# Shaping a nanobody against a PemK/MazF family toxin

One glutamate on a strand of the target was held in two ways by the starting nanobody: through its backbone and through its charge. The target was a type II toxin-antitoxin system PemK/MazF family toxin from a Gemmatimonadota bacterium, possibly a single domain of it.

Target sequence: MRQFDDDRGDPWVASVAEEDGGDYKGRFYLVLEGGGANRGHPAVALTDVRWNSLKTARRTLGTMSGVELRRRLRSALGRSRAP

Starting nanobody: DVQLVESGGGLVQAGGSLRVSCAASGRTSRIRIMGWFRQAPGKEREFVAAIRWSSGSTYYADSVKGRFTISRDSAKNTVYLQMNSLKPEDTAVYYCAAKNFRLVELDSPGGAYIYWGQGTQVTVSS

Structure prediction before any mutation:
Amino acid sequence: MRQFDDDRGDPWVASVAEEDGGDYKGRFYLVLEGGGANRGHPAVALTDVRWNSLKTARRTLGTMSGVELRRRLRSALGRSRAP
Amino acid sequence: DVQLVESGGGLVQAGGSLRVSCAASGRTSRIRIMGWFRQAPGKEREFVAAIRWSSGSTYYADSVKGRFTISRDSAKNTVYLQMNSLKPEDTAVYYCAAKNFRLVELDSPGGAYIYWGQGTQVTVSS
Repeated sequence: MRQFDDDRGDPWVASVAEEDGGDYKGRFYLVLEGGGANRGHPAVALTDVRWNSLKTARRTLGTMSGVELRRRLRSALGRSRAP
Repeated sequence: DVQLVESGGGLVQAGGSLRVSCAASGRTSRIRIMGWFRQAPGKEREFVAAIRWSSGSTYYADSVKGRFTISRDSAKNTVYLQMNSLKPEDTAVYYCAAKNFRLVELDSPGGAYIYWGQGTQVTVSS
């Protein structure tokens, strides 16, 4: 997993999720959880960011820039803005 | 892909009891855990209770242990929260939540929920 700050300087954690229920490619994907001021925020599943193996997921997440993580967070929050 | 609908909220006197329900529909076959959260005005949403779908194992926040019981009816894809010995500080909107995954490094019954209902109001008068 990997910590980064959003545009306001508040912390988020990027983690790898695994969906159980079969042997299929792409069952690993990116999930973001808020910390600090965002601690009560629902987790954000980035289901368009997927990997075929845990090894690849860990390696790729470890090399993603904070800029990329913030952009993906902004895009996801824009789509899931409050009901 | 998963829809959650809460029901059963209302007004109850302190010391009383209330049961809230959450029905899941849609792609429910992959639900791993369902839970309840609550949010009082001006406060952060907080974990209340969860039940693991496959095993029926239950988890509770310290503030509700001994007073609240989570249960499920797997045939109806429904979870229940029985709330006894209610206190004014239990007043909140109660949200049902679910997830269909585990986090590979640090998974917890209170974290990383992605499906949420619209909530049901529970008001406990003194």

Every structure and binding effect here was a prediction model's estimate, and none was measured. Residues are numbered sequentially along each chain, not by an antibody convention.

The binder's third variable loop, CDR3, made most of the starting contacts, running along target residues Ser15 to Glu18 and reaching Ala43. Each candidate was made from the working design, the best at that point, and compared with it.

## The CDR3 contacts at target Ala43 and Arg58

When introduced into this binder, valine in place of Ile114 improved predicted binding. The isoleucine, late in CDR3, had rested against target Ala43 and Ala45, whereas valine, one carbon smaller, met only Ala43. It may have fitted those small side chains more comfortably, though a lost contact did not itself explain a gain. Val114 was carried forward.

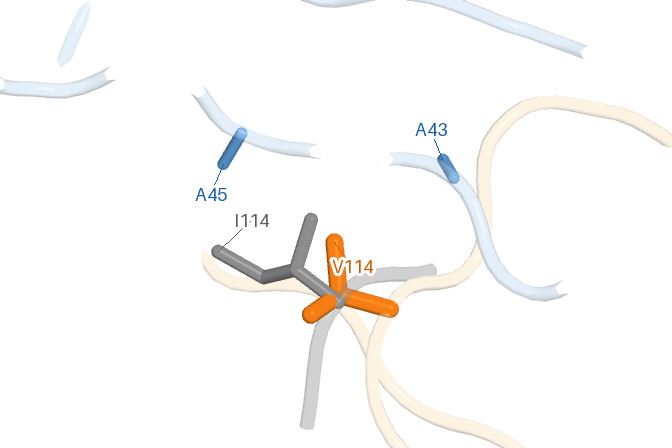
Valine in place of Ile114 beside target Ala43 and Ala45, with the old side chain gray, the new one orange and the target's residues blue. These views use one predicted model apiece and draw its polar contacts as dashes; the text counts only contacts that most of the models share.

The next candidate had threonine in place of Ile33 and aspartate in place of Glu105, and the computed verdict was stabilizing for binding. Binder position 33, in CDR1, had no lasting contact with the target in either form. At 105, the shorter acid kept the salt bridge to target Arg58 but gave up a hydrogen bond to the backbone of target Met1. Neither replacement could be credited alone, and both joined the working design.

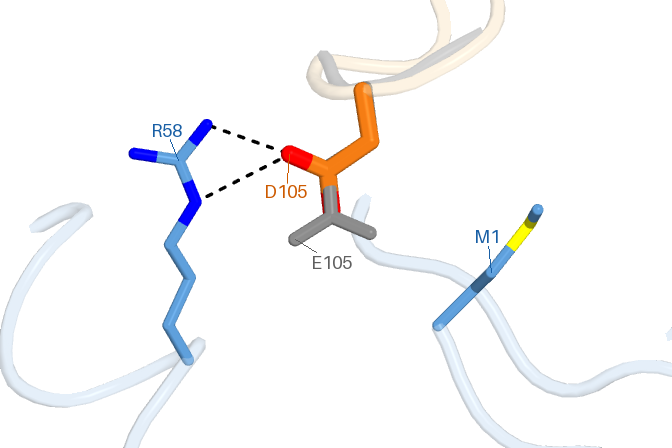
Aspartate in place of Glu105, with target Met1 and Arg58.

## The central strand and its hydrophobic face

The binding call for tryptophan in place of Phe101 with isoleucine in place of Leu106 was a large predicted loss. Phe101 had lain against target Ala17, Tyr29 and Val31, while Leu106 only grazed target Met1. The model could not place the new binder with confidence. Tryptophan's double ring may have been too large for that patch, although the second replacement could also have contributed.

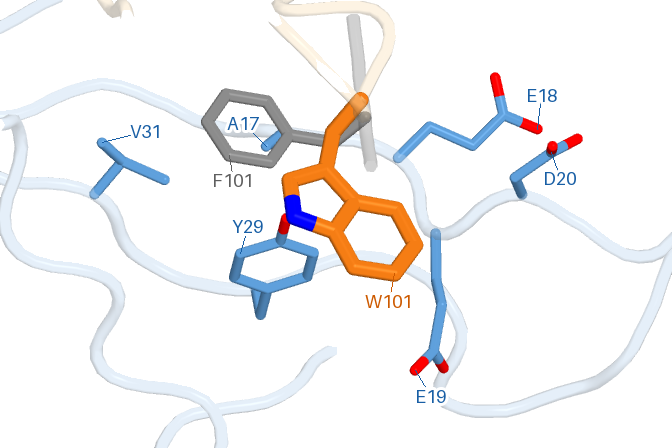
Tryptophan in place of Phe101, with target residues including Ala17, Tyr29 and Val31.

Against the target, the candidate with alanine in place of both Phe101 and Leu103 was predicted to perform far worse than the working design. Leu103 had covered target Ser15, Ala17 and Val31, sharing the last two with Phe101. No reliable complex emerged, plausibly because two methyl groups could not bury the surface that a ring and a branched chain had covered.

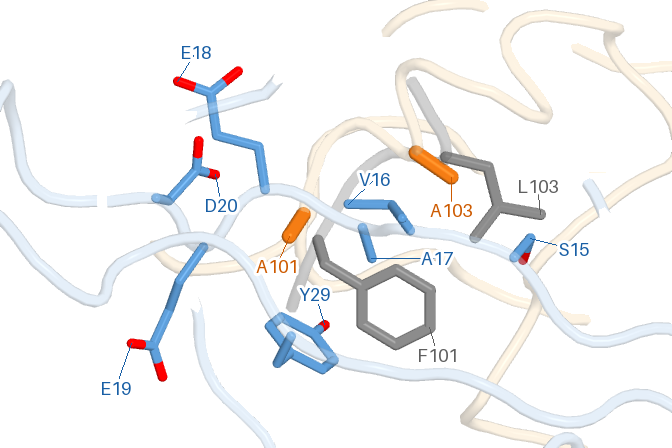
Alanine in place of Phe101 and Leu103, with target Ser15 to Asp20 and Tyr29.

From what the model said, tryptophan in place of Asn100 with histidine in place of Arg102 likely diminished binding severely. Asn100 had brushed target Glu19, Asp20 and Tyr29. Arg102 had supplied the double hold on target Glu18, a hydrogen bond between backbones plus a salt bridge. Histidine, shorter and mostly uncharged, was probably a poor partner for that acid, and tryptophan added bulk, but the binder's position was too uncertain to check either idea.

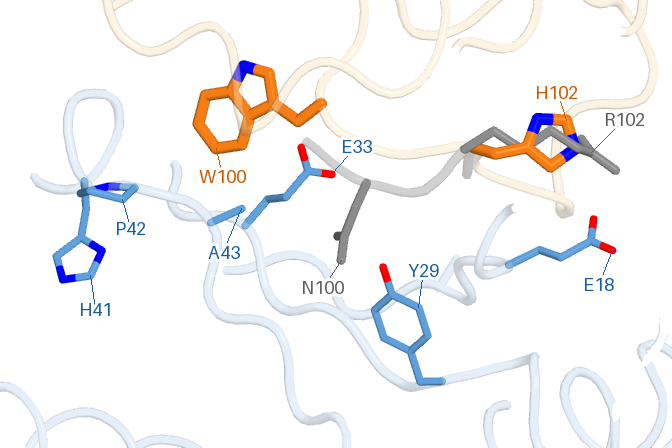
Histidine in place of Arg102 and tryptophan in place of Asn100, with target residues including Glu18 and Tyr29.

With isoleucine in place of Val104 and leucine in place of Gly111, we saw looser predicted binding. Ile104 kept valine's backbone pairing with target Val16 and its packing against Val16, Phe28 and Leu54. Binder position 111 still only skimmed target Glu33. Farther away, binder Arg30 lost a hydrogen bond to the backbone of target Asp20, but the local contacts did not explain the decline.

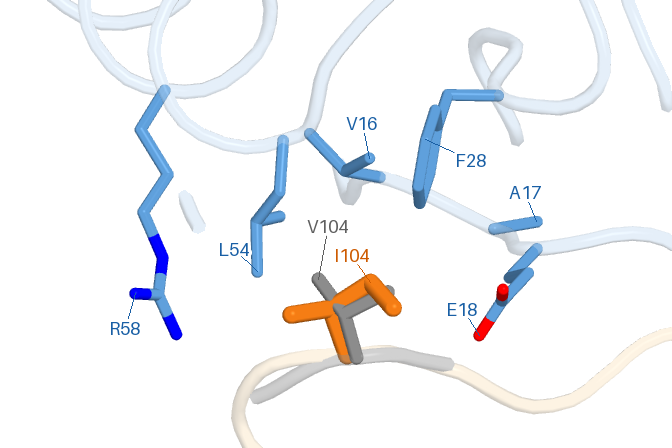
Isoleucine in place of Val104, with target residues including Val16, Phe28 and Leu54.

## CDR1 and the acidic loop

On its own, glutamine in place of Arg30 greatly impaired predicted binding. In the working design, this CDR1 arginine formed a salt bridge with target Glu19 and hydrogen bonds to target Tyr24 and the Asp20 backbone. With glutamine, the model found no dependable arrangement. Since glutamine can still donate hydrogen bonds, the result suggested a need for arginine's charge or reach.

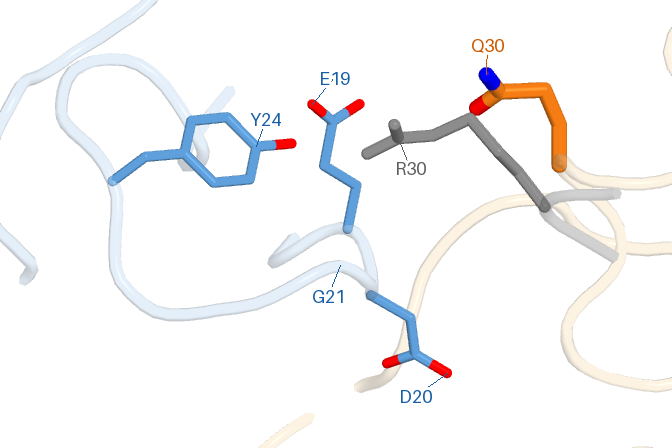
Glutamine in place of Arg30, laid onto the earlier design's pose, with target Glu19, Asp20, Gly21 and Tyr24.

For lysine in place of Arg32 with leucine in place of Val114, the computed verdict was strongly destabilizing for binding. Arg32 had leaned on target Asp20 and formed a salt bridge with it, while Val114 met target Ala43. The new contacts could not be read with confidence. Charge and hydrophobicity were both conserved, so shape probably mattered at one site or both: lysine lacks arginine's flat tip, and leucine branches farther from the backbone than valine.

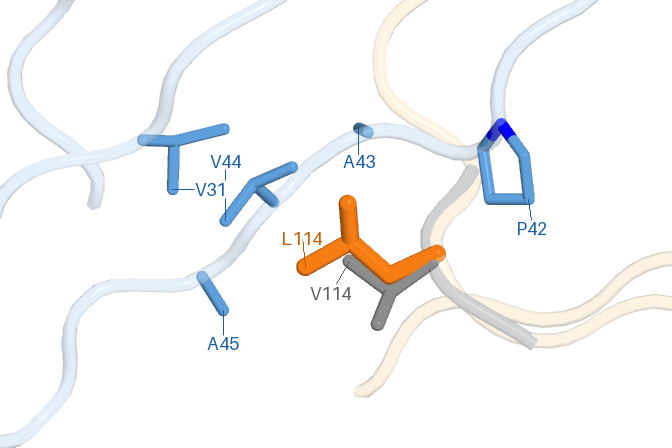
Leucine in place of Val114, laid onto the earlier design's pose, with target Val31 and Pro42 to Ala45.

The call for serine in place of Arg30 with tryptophan in place of Leu103 was a heavy loss of predicted binding. The complex was left poorly defined. Serine presumably could not span the distance to target Glu19, consistent with the glutamine result, and tryptophan may have crowded the leucine's seat on target Ser15, Ala17 and Val31. Because replacing Arg30 had already been costly alone, this said little about position 103.

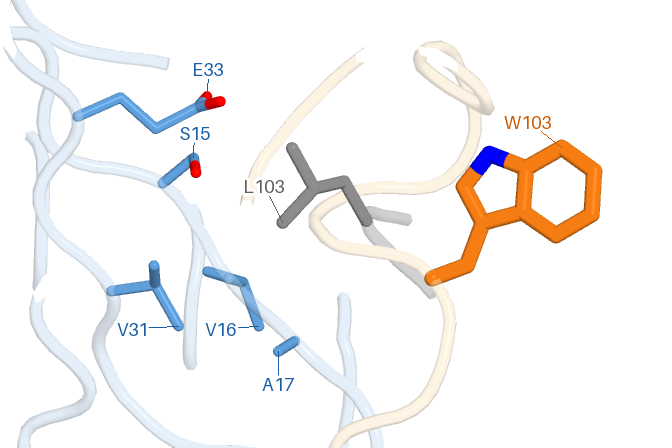
Tryptophan in place of Leu103, with target Ser15, Val16, Ala17, Val31 and Glu33.

## Across the sheet, from target Glu18 to Glu33

The candidate with phenylalanine in place of Arg102 and lysine in place of Tyr113 performed far worse than the working design in the model. Phenylalanine had no charge to offer target Glu18. Tyr113 had bonded to target Ala43 through the backbone, which lysine could in principle also do, though the ring may have helped shape CDR3. Without a trustworthy structure, both explanations stayed open.

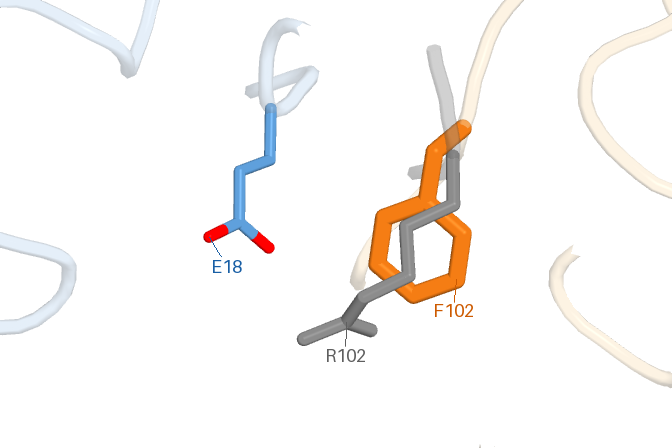
Phenylalanine in place of Arg102, with target Glu18.

According to the model, glycine in place of Phe101 with isoleucine in place of Val114 likely weakened binding a great deal. Glycine abandoned target Ala17, Tyr29 and Val31 and merely brushed Glu18 to Asp20, while Ile114 met target Ala45 instead of Ala43. Binder Arg30 lost its bond to the target's Asp20 backbone. In the binder's framework, Glu44 lost a salt bridge to target Arg39, and Arg45 a hydrogen bond to the backbone of target Gly40. Such scattered losses suggested that the whole interface had loosened.

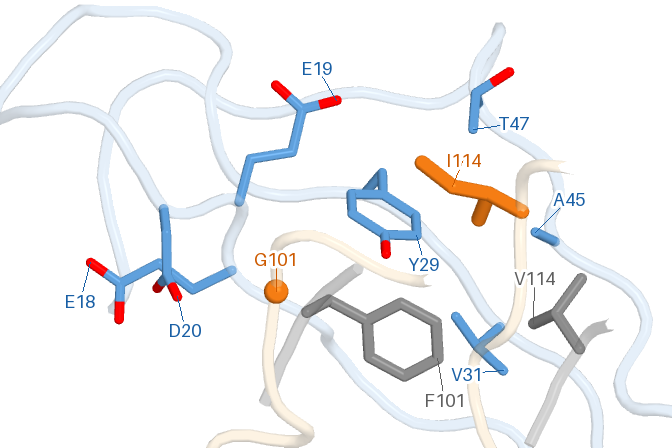
Glycine in place of Phe101 and isoleucine in place of Val114, with target residues including Tyr29, Val31 and Ala45.

Introducing glutamate in place of Asp105 and isoleucine in place of Ala112 gave much looser predicted binding. Asp105 had paired with target Arg58, and Ala112 had nestled against target Glu33, bonding to it through the binder's backbone. The model did not settle on a placement. Glutamate at 105 had reached Arg58 in the starting design, so the bulk at 112 was the likelier problem, though it was not tested alone.

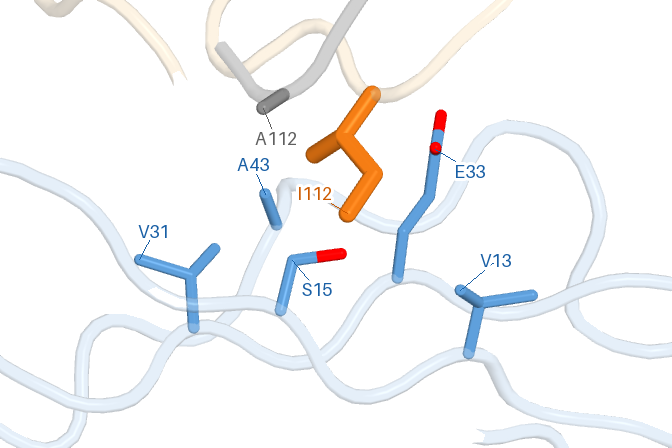
Isoleucine in place of Ala112, with target residues including Val31, Glu33 and Ala43.

When introduced together, asparagine in place of Asp105 and asparagine in place of Ala112 sharply impaired modelled binding. The first removed the charge that had paired with target Arg58, and the second put a larger, polar group where alanine had met target Glu33. Either could have mattered, and the predicted geometry was too doubtful to separate them.

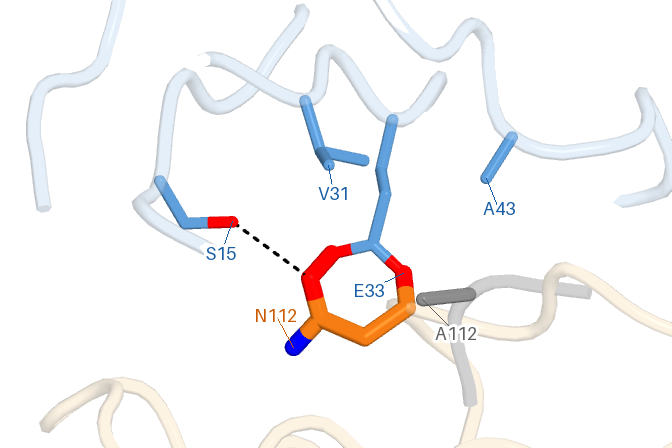
Asparagine in place of Ala112, with target Ser15, Val31, Glu33 and Ala43.

Threonine in place of Phe101 with glycine in place of Leu106 drew a computed verdict of destabilizing for binding. Threonine traded the ring's packing for a hydrogen bond to target Tyr29, and Gly106 remained in slight contact with target Met1. Binder Arg30 lost its bond to target Tyr24, and binder Arg45 its packing against target Gly40. The decline was smaller than in the other candidates that replaced Phe101, perhaps because the new bond partly compensated.

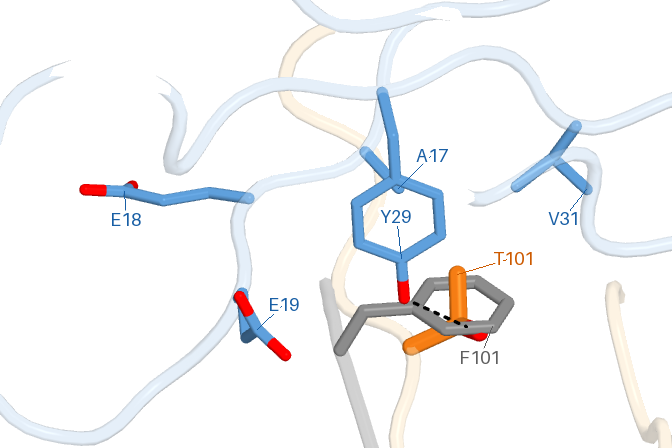
Threonine in place of Phe101, with target residues including Ala17, Tyr29 and Val31.

## The rim at target Met1 and the charged flanks

The binding call for asparagine in place of Arg102 with tyrosine in place of Leu106 was a steep predicted loss. A short, neutral amide could not reproduce the salt bridge to target Glu18, and tyrosine brought a large ring to a position that had hardly met target Met1. No convincing complex was available to show which mattered more.

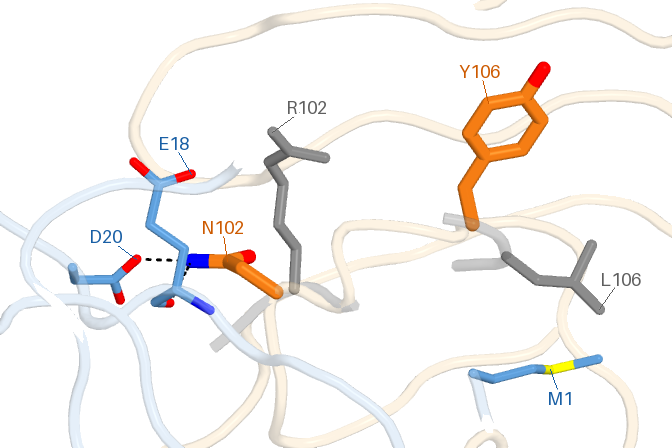
Asparagine in place of Arg102 and tyrosine in place of Leu106, with target Met1, Glu18 and Asp20.

Against the target, the candidate with threonine in place of Ser57 and asparagine in place of Leu106 was predicted to perform far better than the working design. Binder position 57, in CDR2, made no persistent contact before or after. Asn106 lightly touched target Ser15 as well as Met1. Binder Asn100 now packed against target Glu19, while binder Arg30 lost its bond to target Tyr24. A polar side chain may have suited this rim better than leucine, but these modest changes did not explain so large a gain. Both replacements entered the working design.

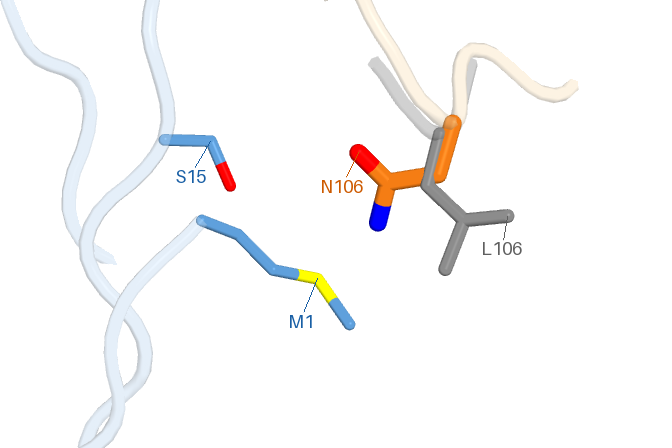
Asparagine in place of Leu106, with target Met1 and Ser15.

From what the model said, tyrosine in place of Arg32 with glutamate in place of Ala112 likely diminished binding greatly. Tyrosine lay against target Asp20 without the salt bridge. Glu112 kept alanine's contacts but set its negative charge close to target Glu33, where repulsion was likely. Binder Arg30 exchanged its bond to target Asp20 for one to Tyr24, binder Asn100 traded packing on target Glu19 for a backbone bond to Asp20, and binder Leu103 came away from target Val31.

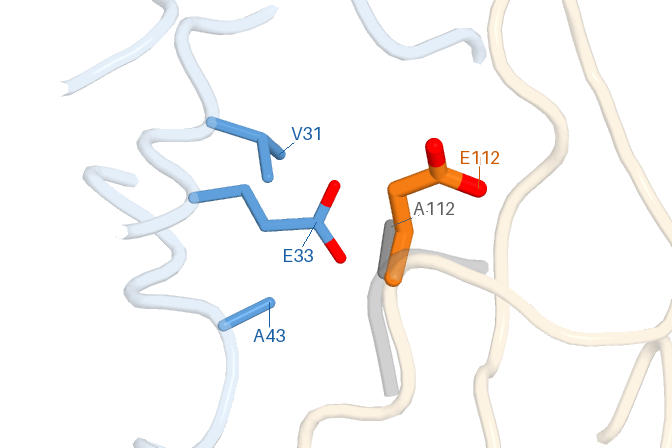
Glutamate in place of Ala112, with target Val31, Glu33 and Ala43.

With asparagine in place of Arg102 and lysine in place of Ala112, we saw far looser predicted binding. Asn102 kept the backbone bond to target Glu18 but lost the salt bridge. Lys112, despite its complementary charge, scarcely reached target Glu33 and lost alanine's backbone bond. The binder shifted: its Arg32 switched from target Asp20 to Glu19, and its Arg30 and Glu44 lost their bonds to target Asp20 and Arg39, respectively. New packing by binder Ser54 on target Asp20 and binder Phe101 on target Ala43 apparently did not compensate.

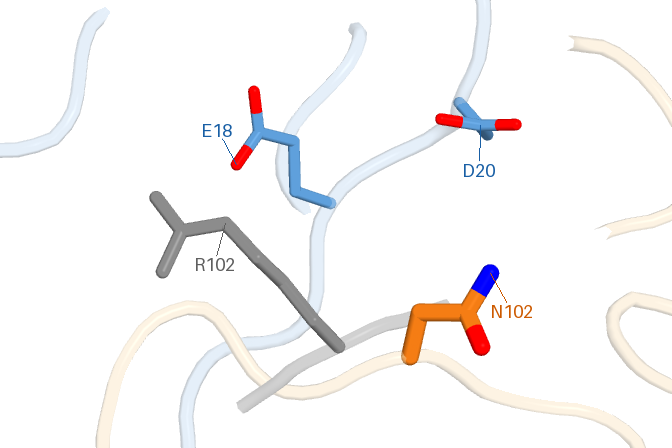
Asparagine in place of Arg102, with target Glu18 and Asp20.

## The whole interface

The best design overall carried threonine in place of both Ile33 and Ser57, aspartate in place of Glu105, asparagine in place of Leu106 and valine in place of Ile114. It was predicted to bind far better than the starting nanobody, with a confidently modelled interface.

Final nanobody: DVQLVESGGGLVQAGGSLRVSCAASGRTSRIRTMGWFRQAPGKEREFVAAIRWSSGTTYYADSVKGRFTISRDSAKNTVYLQMNSLKPEDTAVYYCAAKNFRLVDNDSPGGAYVYWGQGTQVTVSS

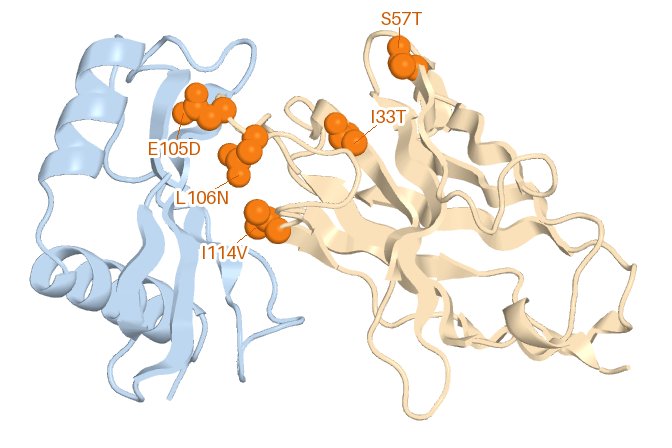
The final complex, with the target pale blue, the binder pale orange and the side chains that differ from the start as orange spheres.

The predictions favored a hydrophobic center of binder Phe101, Leu103 and Val104, with positions 102 and 104 pairing their backbones with the target's strand. Around it they favored complementary charges: binder Arg30, Arg32 and Arg102 facing target Glu19, Asp20 and Glu18, and binder Asp105 and Glu44 facing target Arg58 and Arg39. Small side chains suited the end of CDR3, alanine at 112 and valine at 114, beside the Tyr113 backbone bond to target Ala43 and the packing of binder Trp116 on target Pro42. Asparagine was welcome at rim position 106, at least alongside Thr57.

The predictions disfavored candidates that replaced any of those three arginines, enlarged or shrank the central hydrophobic side chains, or put a larger residue at 112, whatever its charge. Among those warnings, only the one for Arg30 rested on a replacement made alone. Overall, the model favored preserving the hydrophobic center and its charged partners while adjusting size and polarity at the edges.